Target, a DUF402 domain-containing protein from Deinococcus: MKHKRFDHRNWSRAESDSQVRCDLPGSVLVDDRAGPVTQPLIRAFGDQYLTLLDSGFRWIYVQPTGRHHALTVMLDAAGRPVQLYVDTALDSGLDPDGWPYMTDLYLDVLAVCDANWQVTATQLKDEDEWWAAKQTGELSPEHAALAWAEAERVVIALQRGDFAPLAVVREYLAHSSEHAP

Starting minibinder: QSFAEFLKYFDPEDMISFFEYLKEILEDLKKNGPGSSNSEEYERQLARLYKMFVDLDKQAKKFGIDLENV

Backbone model:
Amino acid sequence: MKHKRFDHRNWSRAESDSQVRCDLPGSVLVDDRAGPVTQPLIRAFGDQYLTLLDSGFRWIYVQPTGRHHALTVMLDAAGRPVQLYVDTALDSGLDPDGWPYMTDLYLDVLAVCDANWQVTATQLKDEDEWWAAKQTGELSPEHAALAWAEAERVVIALQRGDFAPLAVVREYLAHSSEHAP
Amino acid sequence: QSFAEFLKYFDPEDMISFFEYLKEILEDLKKNGPGSSNSEEYERQLARLYKMFVDLDKQAKKFGIDLENV
Repeated sequence: MKHKRFDHRNWSRAESDSQVRCDLPGSVLVDDRAGPVTQPLIRAFGDQYLTLLDSGFRWIYVQPTGRHHALTVMLDAAGRPVQLYVDTALDSGLDPDGWPYMTDLYLDVLAVCDANWQVTATQLKDEDEWWAAKQTGELSPEHAALAWAEAERVVIALQRGDFAPLAVVREYLAHSSEHAP
Repeated sequence: QSFAEFLKYFDPEDMISFFEYLKEILEDLKKNGPGSSNSEEYERQLARLYKMFVDLDKQAKKFGIDLENV
């Protein structure tokens, strides 16, 4: 299983970025704002193409303690959500340098939402990586099943509008704008 | 969703483990009810889970496993 960190030190698409880590009740949050972007990140979602990273975009990561998922919210320069990205995880914690990590289960849930943050579509991602890890024995049968089960729980919560990490990001953004320079 | 397409890659141990997780998900969904979602969304979620159970059962029977007797 892959040890994954939300860390953009090698973000080749941007000339610079700023990362801020926040310790919240029951979660760790990392807020990363891109500076100038030389190679915008554009990806398909169904029959759409989304710009996930360009100059001034923000990626906000939330890692809830003791859960089997972590959320990245990708925001455009105007603060509008472009895509939600949910990793499935066996566990999570802090590395010795205090930075968040998770043990990746490879399956991801992608979502898009409207201007009111209501999820309008979801999509699974990286089923081939999950299968490859299963074939090598890297994922046990129990962990392989957990990944699919957690992805389903996440889809349900997103569709219901009660996915707790998303609420954490929205509360964070509300307080940030009140104190923005 | 591509779940049905990937069911063929589940081995018997995966299927048993996933069946137990699906039971937990269904129990939680029923316990929580519609919550903040409308009743149509809740019914779609229930229907989706029941379809996953049906598809999983069909696949398990190819390996001689009867999940309904667990």

All structures and all effects on binding described here were predicted by computation, not measured.

## Mutant 1

Substituting I to L at position 25 of the binder lowered predicted affinity. In the starting design, I25 lay in helix 2 and packed against the target's A149, E152 and R153; the mutant had no reliable pose. The two residues are equal in size and similarly hydrophobic, so this patch may be sensitive to where a side chain branches. The starting design remained the template, the best design so far, which was replaced only when a mutant surpassed it.

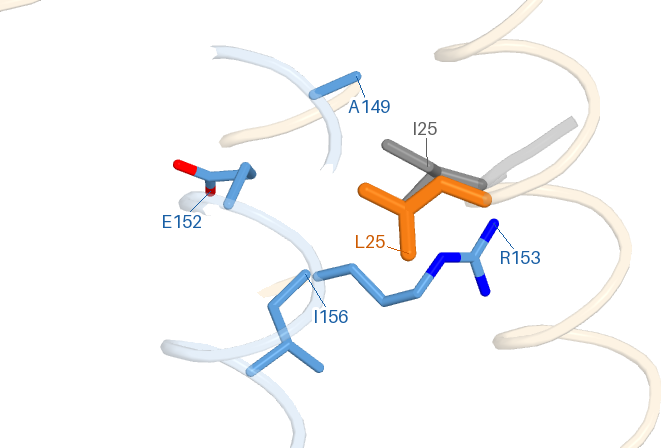
I to L at position 25 beside target A149, E152, R153 and I156, with the old side chain gray, the new one orange and target residues blue. Dashes in these pictures mark polar contacts in a single prediction; the discussion ignores those that don't recur across predictions.

## Mutant 2

D to T at position 11, S to G at position 36 and M to S at position 52 together made the modelled interface deteriorate sharply. Binder D11, in a loop, had formed a salt bridge with target K134. Loop residue S36 had hydrogen-bonded to the backbone of target R160, and M52 in helix 3 had rested on target E152. The substitutions removed a charge, a hydroxyl and a long nonpolar chain at once, and no dependable pose remained to show which mattered.

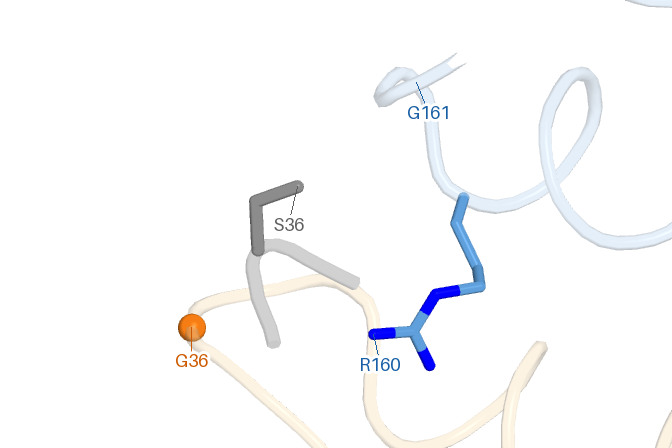
S to G at position 36 near target R160 and G161, with the mutant laid onto the template's pose.

## Mutant 3

With D to T at position 28, predicted affinity was much lower. D28, in binder helix 2, had only grazed target R153, and the mutant could not be placed with confidence. So faint a contact does not explain the loss, although attraction to the arginine or the poor fit of threonine in helices might have contributed.

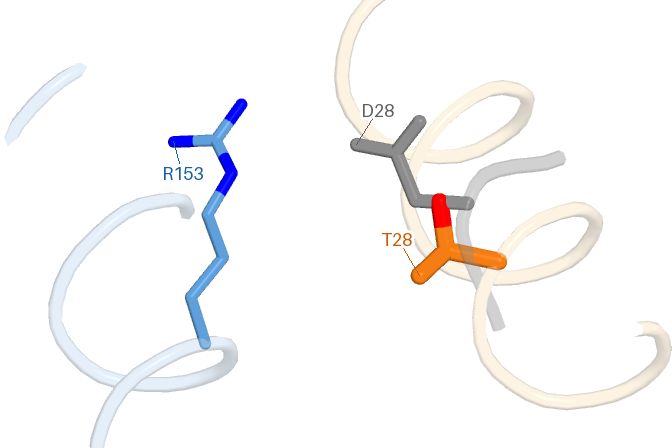
D to T at position 28 near target R153.

## Mutant 4

The combination of Q to M at position 1, I to F at position 25 and L to V at position 49 lowered predicted affinity greatly and left the pose uncertain. The binder's Q1 had hardly reached target L124, but I25 had covered target A149, E152 and R153, and L49 in helix 3 had met target E152 and I156. Enlarging one side chain while shortening the other may have spoiled their joint fit, though neither was tested alone.

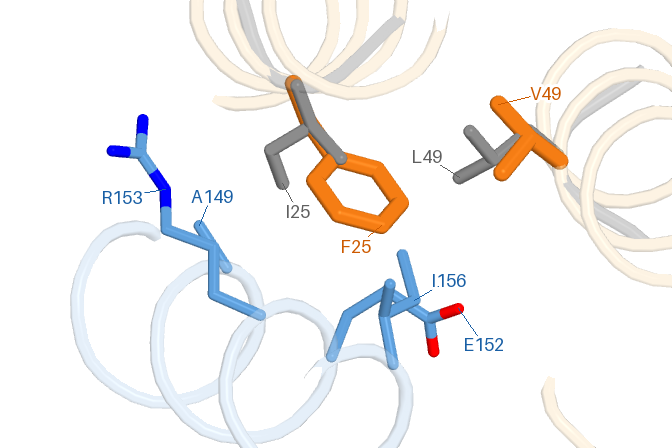
I to F at position 25 and L to V at position 49, laid onto the template's pose, with target A149, E152, R153 and I156.

## Mutant 5

N to K at position 32 raised predicted affinity. Located in binder helix 2, N32 had scarcely met target R160, whereas K32 packed against it; binder S37 meanwhile lost its packing on that arginine. Lysine and arginine are both positive, but their long hydrocarbon stems can lie together, which may have outweighed the repulsion. This mutant became the template.

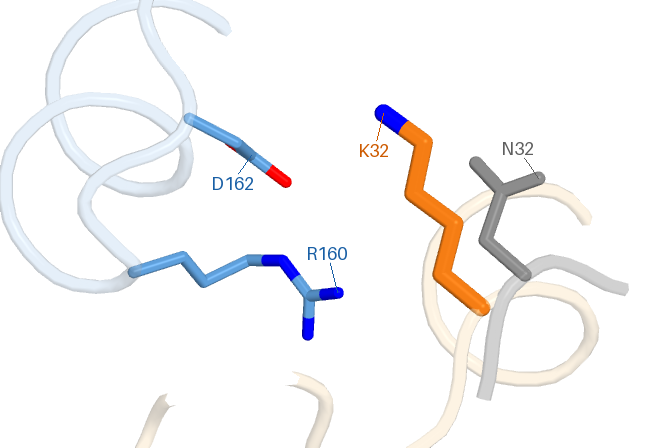
N to K at position 32 beside target R160 and D162.

## Mutant 6

When S to I at position 2, S to N at position 36 and E to I at position 41 were combined, the modelled interface improved. Binder I2, in helix 1, brushed target E127, where serine had made no lasting contact. Position 36 had no stable contact with either residue, and position 41 in helix 3 only skimmed target Q159 before and after. These small differences do not account for the gain. All three substitutions entered the template.

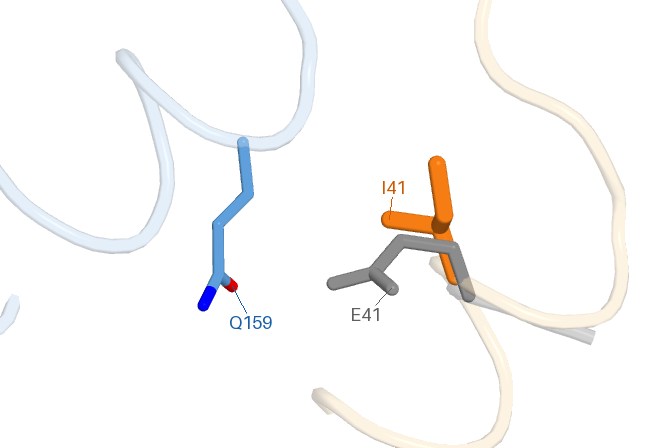
E to I at position 41 near target Q159.

## Mutant 7

Predicted affinity fell steeply with D to H at position 14, K to I at position 30 and N to S at position 38. Binder D14, in helix 2, had formed a salt bridge with target K134 and packed on target P141, while K30 and N38 had made no persistent contact. The mutant lacked a credible pose. Suspicion fell on position 14, since histidine cannot supply the negative charge.

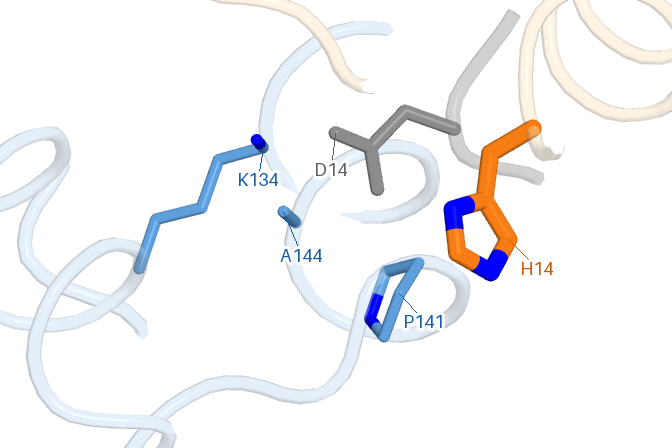
D to H at position 14 with target K134, P141 and A144.

## Mutant 8

Y to Q at position 9 caused a large deterioration of the modelled interface. In binder helix 1, Y9 had packed on target W131, and its backbone had hydrogen-bonded to target K134. Q9 kept the packing but not the bond. Elsewhere, binder E13 left target P141 and binder Q45 lost a hydrogen bond to target Q159, although binder S37 regained target R160. A flexible amide was probably a poor replacement for tyrosine's broad ring.

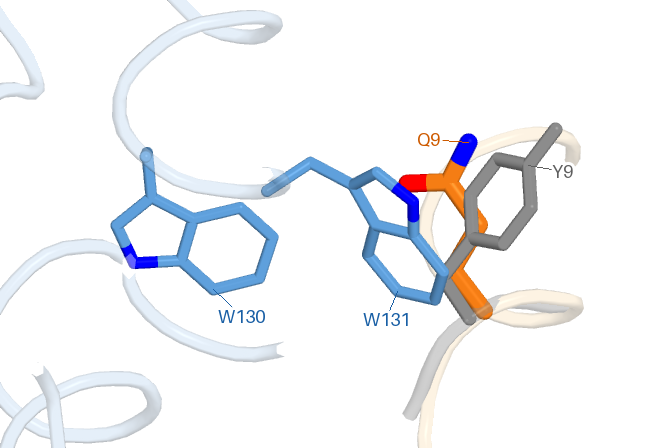
Y to Q at position 9 beside target W130 and W131.

## Mutant 9

Y to F at position 9, S to N at position 37 and Y to H at position 42 gave a far lower predicted affinity, with no trustworthy pose. Phenylalanine retained the ring that had met target W131 but lacked the hydroxyl. Binder S37 and Y42 had been only marginally in touch with target R160. A ring at position 9 was thus insufficient in this combination, but the loss could not be pinned on the hydroxyl.

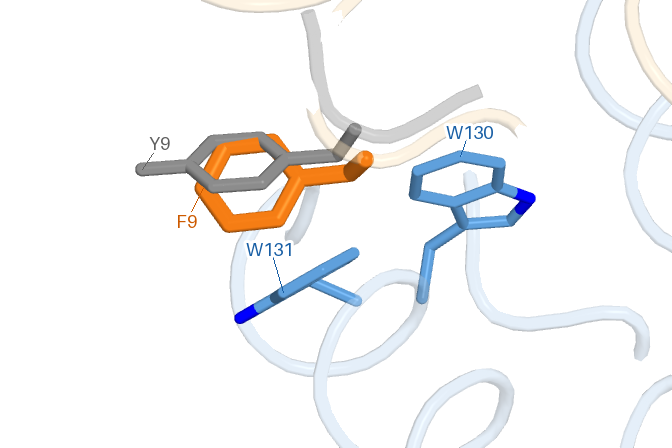
Y to F at position 9, laid onto the template's pose, near target W130 and W131.

## Mutant 10

The modelled interface deteriorated markedly after D to H at position 14, F to Y at position 19 and K to N at position 32. Binder H14 still lay on target P141 but had no salt bridge to target K134. N32 reverted to a glancing contact with target R160, and binder L49 came away from target I156. Position 19 had no regular contact in either form. Weakening both ends of helix 2 plausibly caused the decline.

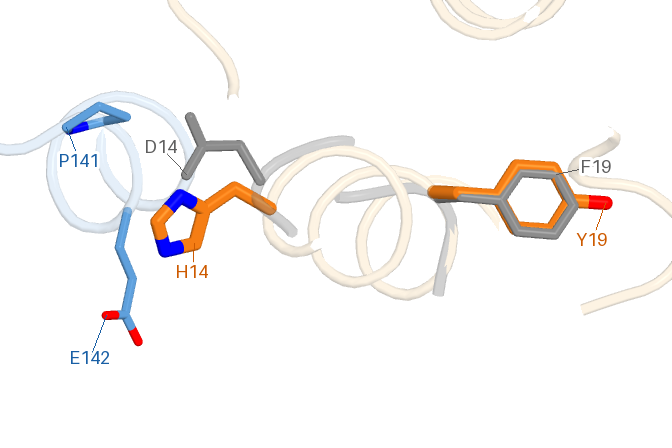
D to H at position 14 and F to Y at position 19, with the old binder laid onto the new pose and target P141 and E142 drawn.

## Mutant 11

Made alone, D to H at position 14 left predicted affinity much lower. The pose became unreliable once the binder lost the aspartate that had paired with target K134 and rested on target P141. This substitution was therefore damaging by itself, and may explain much of the loss in mutants 7 and 10. Either the missing charge or the bulkier ring could have been responsible.

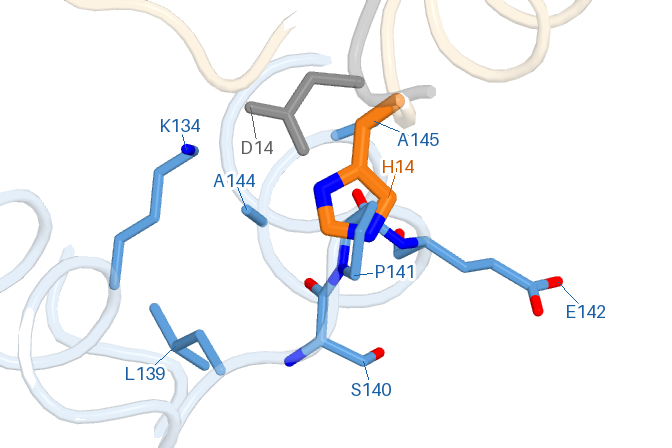
D to H at position 14, laid onto the template's pose, near target K134, P141 and their neighbours.

## Mutant 12

Pairing D to T at position 11 with D to H at position 14 reduced predicted affinity severely. Both binder aspartates had formed salt bridges with target K134, and without them no convincing pose emerged. Because H14 was already harmful alone, the cost of T11 remained unknown.

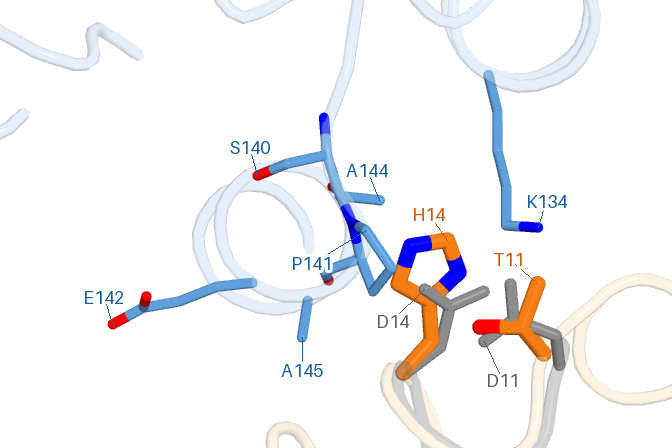
D to T at position 11 and D to H at position 14, laid onto the template's pose, near target K134 and P141.

## Mutant 13

Y to Q at position 9 with Y to S at position 21 made the modelled interface deteriorate greatly, and the binder's placement became uncertain. Besides the Y9 contacts with target W131 and K134, the template had Y21 of helix 2 spread over target A145, L146 and A149. Serine is probably too small and polar to cover that patch, but Q9 alone had already produced a large loss.

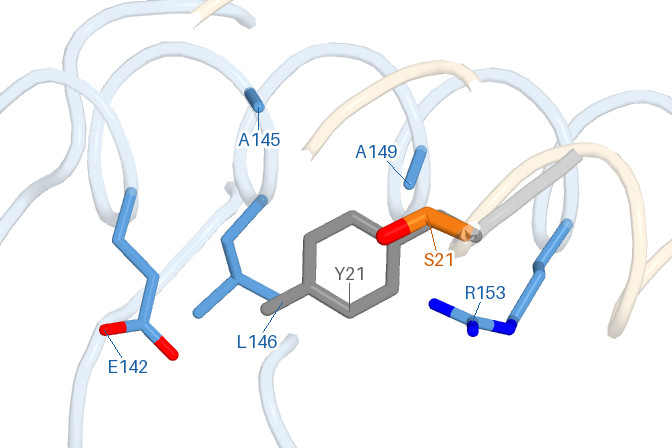
Y to S at position 21, laid onto the template's pose, with target A145, L146 and A149.

## Mutant 14

A steep drop in predicted affinity followed Y to I at position 21 and G to E at position 35. No well-defined pose was found. Isoleucine is hydrophobic but lacks the flat ring that had covered target A145, L146 and A149. Binder G35 had lain at the fringe of target R160, in a loop that may need glycine's flexibility. Either substitution could have been at fault.

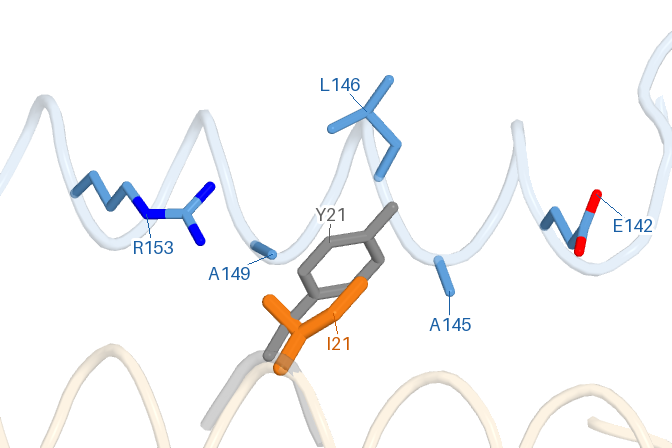
Y to I at position 21 beside target A145, L146 and A149.

## Mutant 15

With F to N at position 18 and K to E at position 32, the modelled interface deteriorated substantially. F18, in binder helix 2, had packed on target W148 and A149; N18 reached only W148. E32 formed a salt bridge with target R160 but also approached the negative target D162. Binder F6, Y9 and L22 gained packing on target L107, W130 and W148, respectively, while binder Q45 left target I156. The new contacts apparently could not offset the lost ring, the charge repulsion, or both.

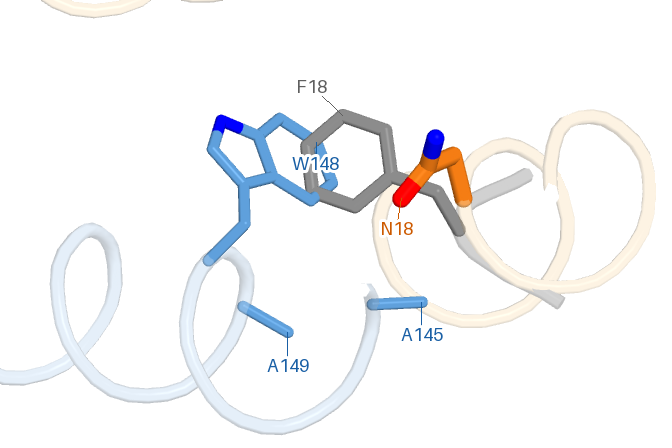
F to N at position 18 with target A145, W148 and A149.

## Mutant 16

F to L at position 10 and D to A at position 55 together gave a higher predicted affinity. In the binder's first connecting loop, F10 had packed on target W130 and W148, whereas L10 lay on target P141. Position 55 in helix 3 had no consistent contact before or after.

The contacts of helix 1 were rearranged. Binder I2 gained target W148, E5 gained target W131, and F6 gained target A144 while leaving E127. Binder Y9 lost its packing on target W131 and its backbone bond to K134. The smaller leucine may have let the helix settle differently, although alanine could also have helped by stabilizing helix 3. Both substitutions were carried into the template.

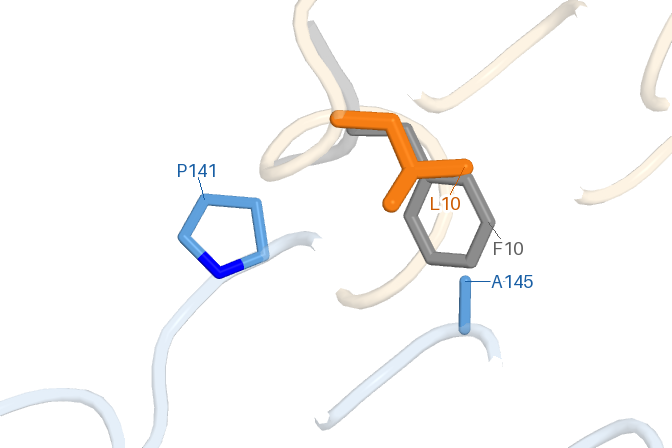
F to L at position 10 near target P141 and A145, with the old binder laid onto the new pose.

## Mutant 17

F to E at position 3 and I to F at position 41 lowered predicted affinity sharply, leaving no secure pose. In the template, F3 of helix 1 packed on target W148, and I41 packed on target Q159. A carboxylate is poorly suited to replace a ring against tryptophan, and phenylalanine may have been too bulky at position 41, but their effects were not separated.

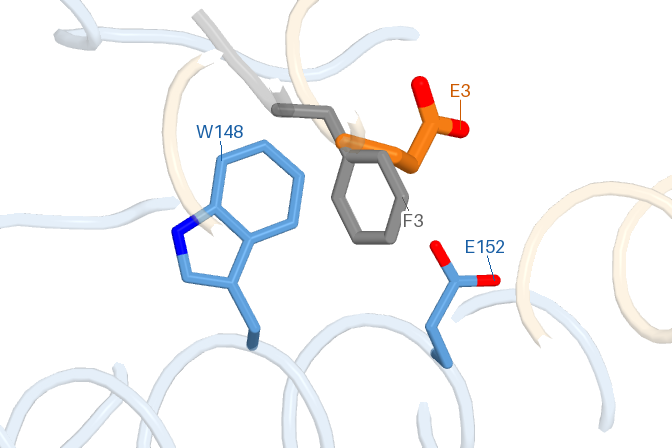
F to E at position 3, laid onto the template's pose, near target W148 and E152.

## The resulting design

Mutant 16 was the best design overall, with a confidently modelled interface and a predicted affinity far above that of the start. It carried I2, L10, K32, N36, I41 and A55.

Its sequence: QIFAEFLKYLDPEDMISFFEYLKEILEDLKKKGPGNSNSEIYERQLARLYKMFVALDKQAKKFGIDLENV

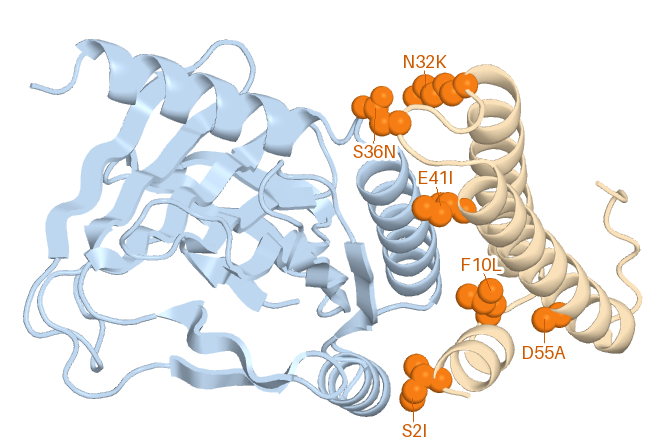
The final complex, with the target pale blue, the binder pale orange and side chains that differ from the start as orange spheres.

## What the predictions favored

The predictions favored nonpolar coverage of target W130, W148, A145, L146 and A149, supplied by binder I2, F3, F6, F18, Y21 and I25. Every mutant that replaced the ring at position 3, 18 or 21 fared much worse, always alongside other substitutions. At position 25, isoleucine was preferred even to leucine.

Near target P141, the preferred binder residues were tyrosine at position 9, aspartate at position 14 and, in company with A55, leucine at position 10. In the final model Y9 packed on target K134, S140, P141 and A144 and hydrogen-bonded to the backbone of L139. D14 lay on target P141 and E142 without its earlier salt bridge, so its value may not rest on charge alone.

At the other end, the predictions favored the long side chain of binder K32 against target R160, despite their like charges, with backbone hydrogen bonds from binder positions 32, 33 and 36. Binder E24 and R48 formed salt bridges with target R153 and E152, respectively, and binder Q45 hydrogen-bonded to target Q159, though these three positions were never varied.

The clearest substitutions to avoid, each lowering predicted affinity by itself, were Y to Q at position 9, D to H at position 14, I to L at position 25 and D to T at position 28.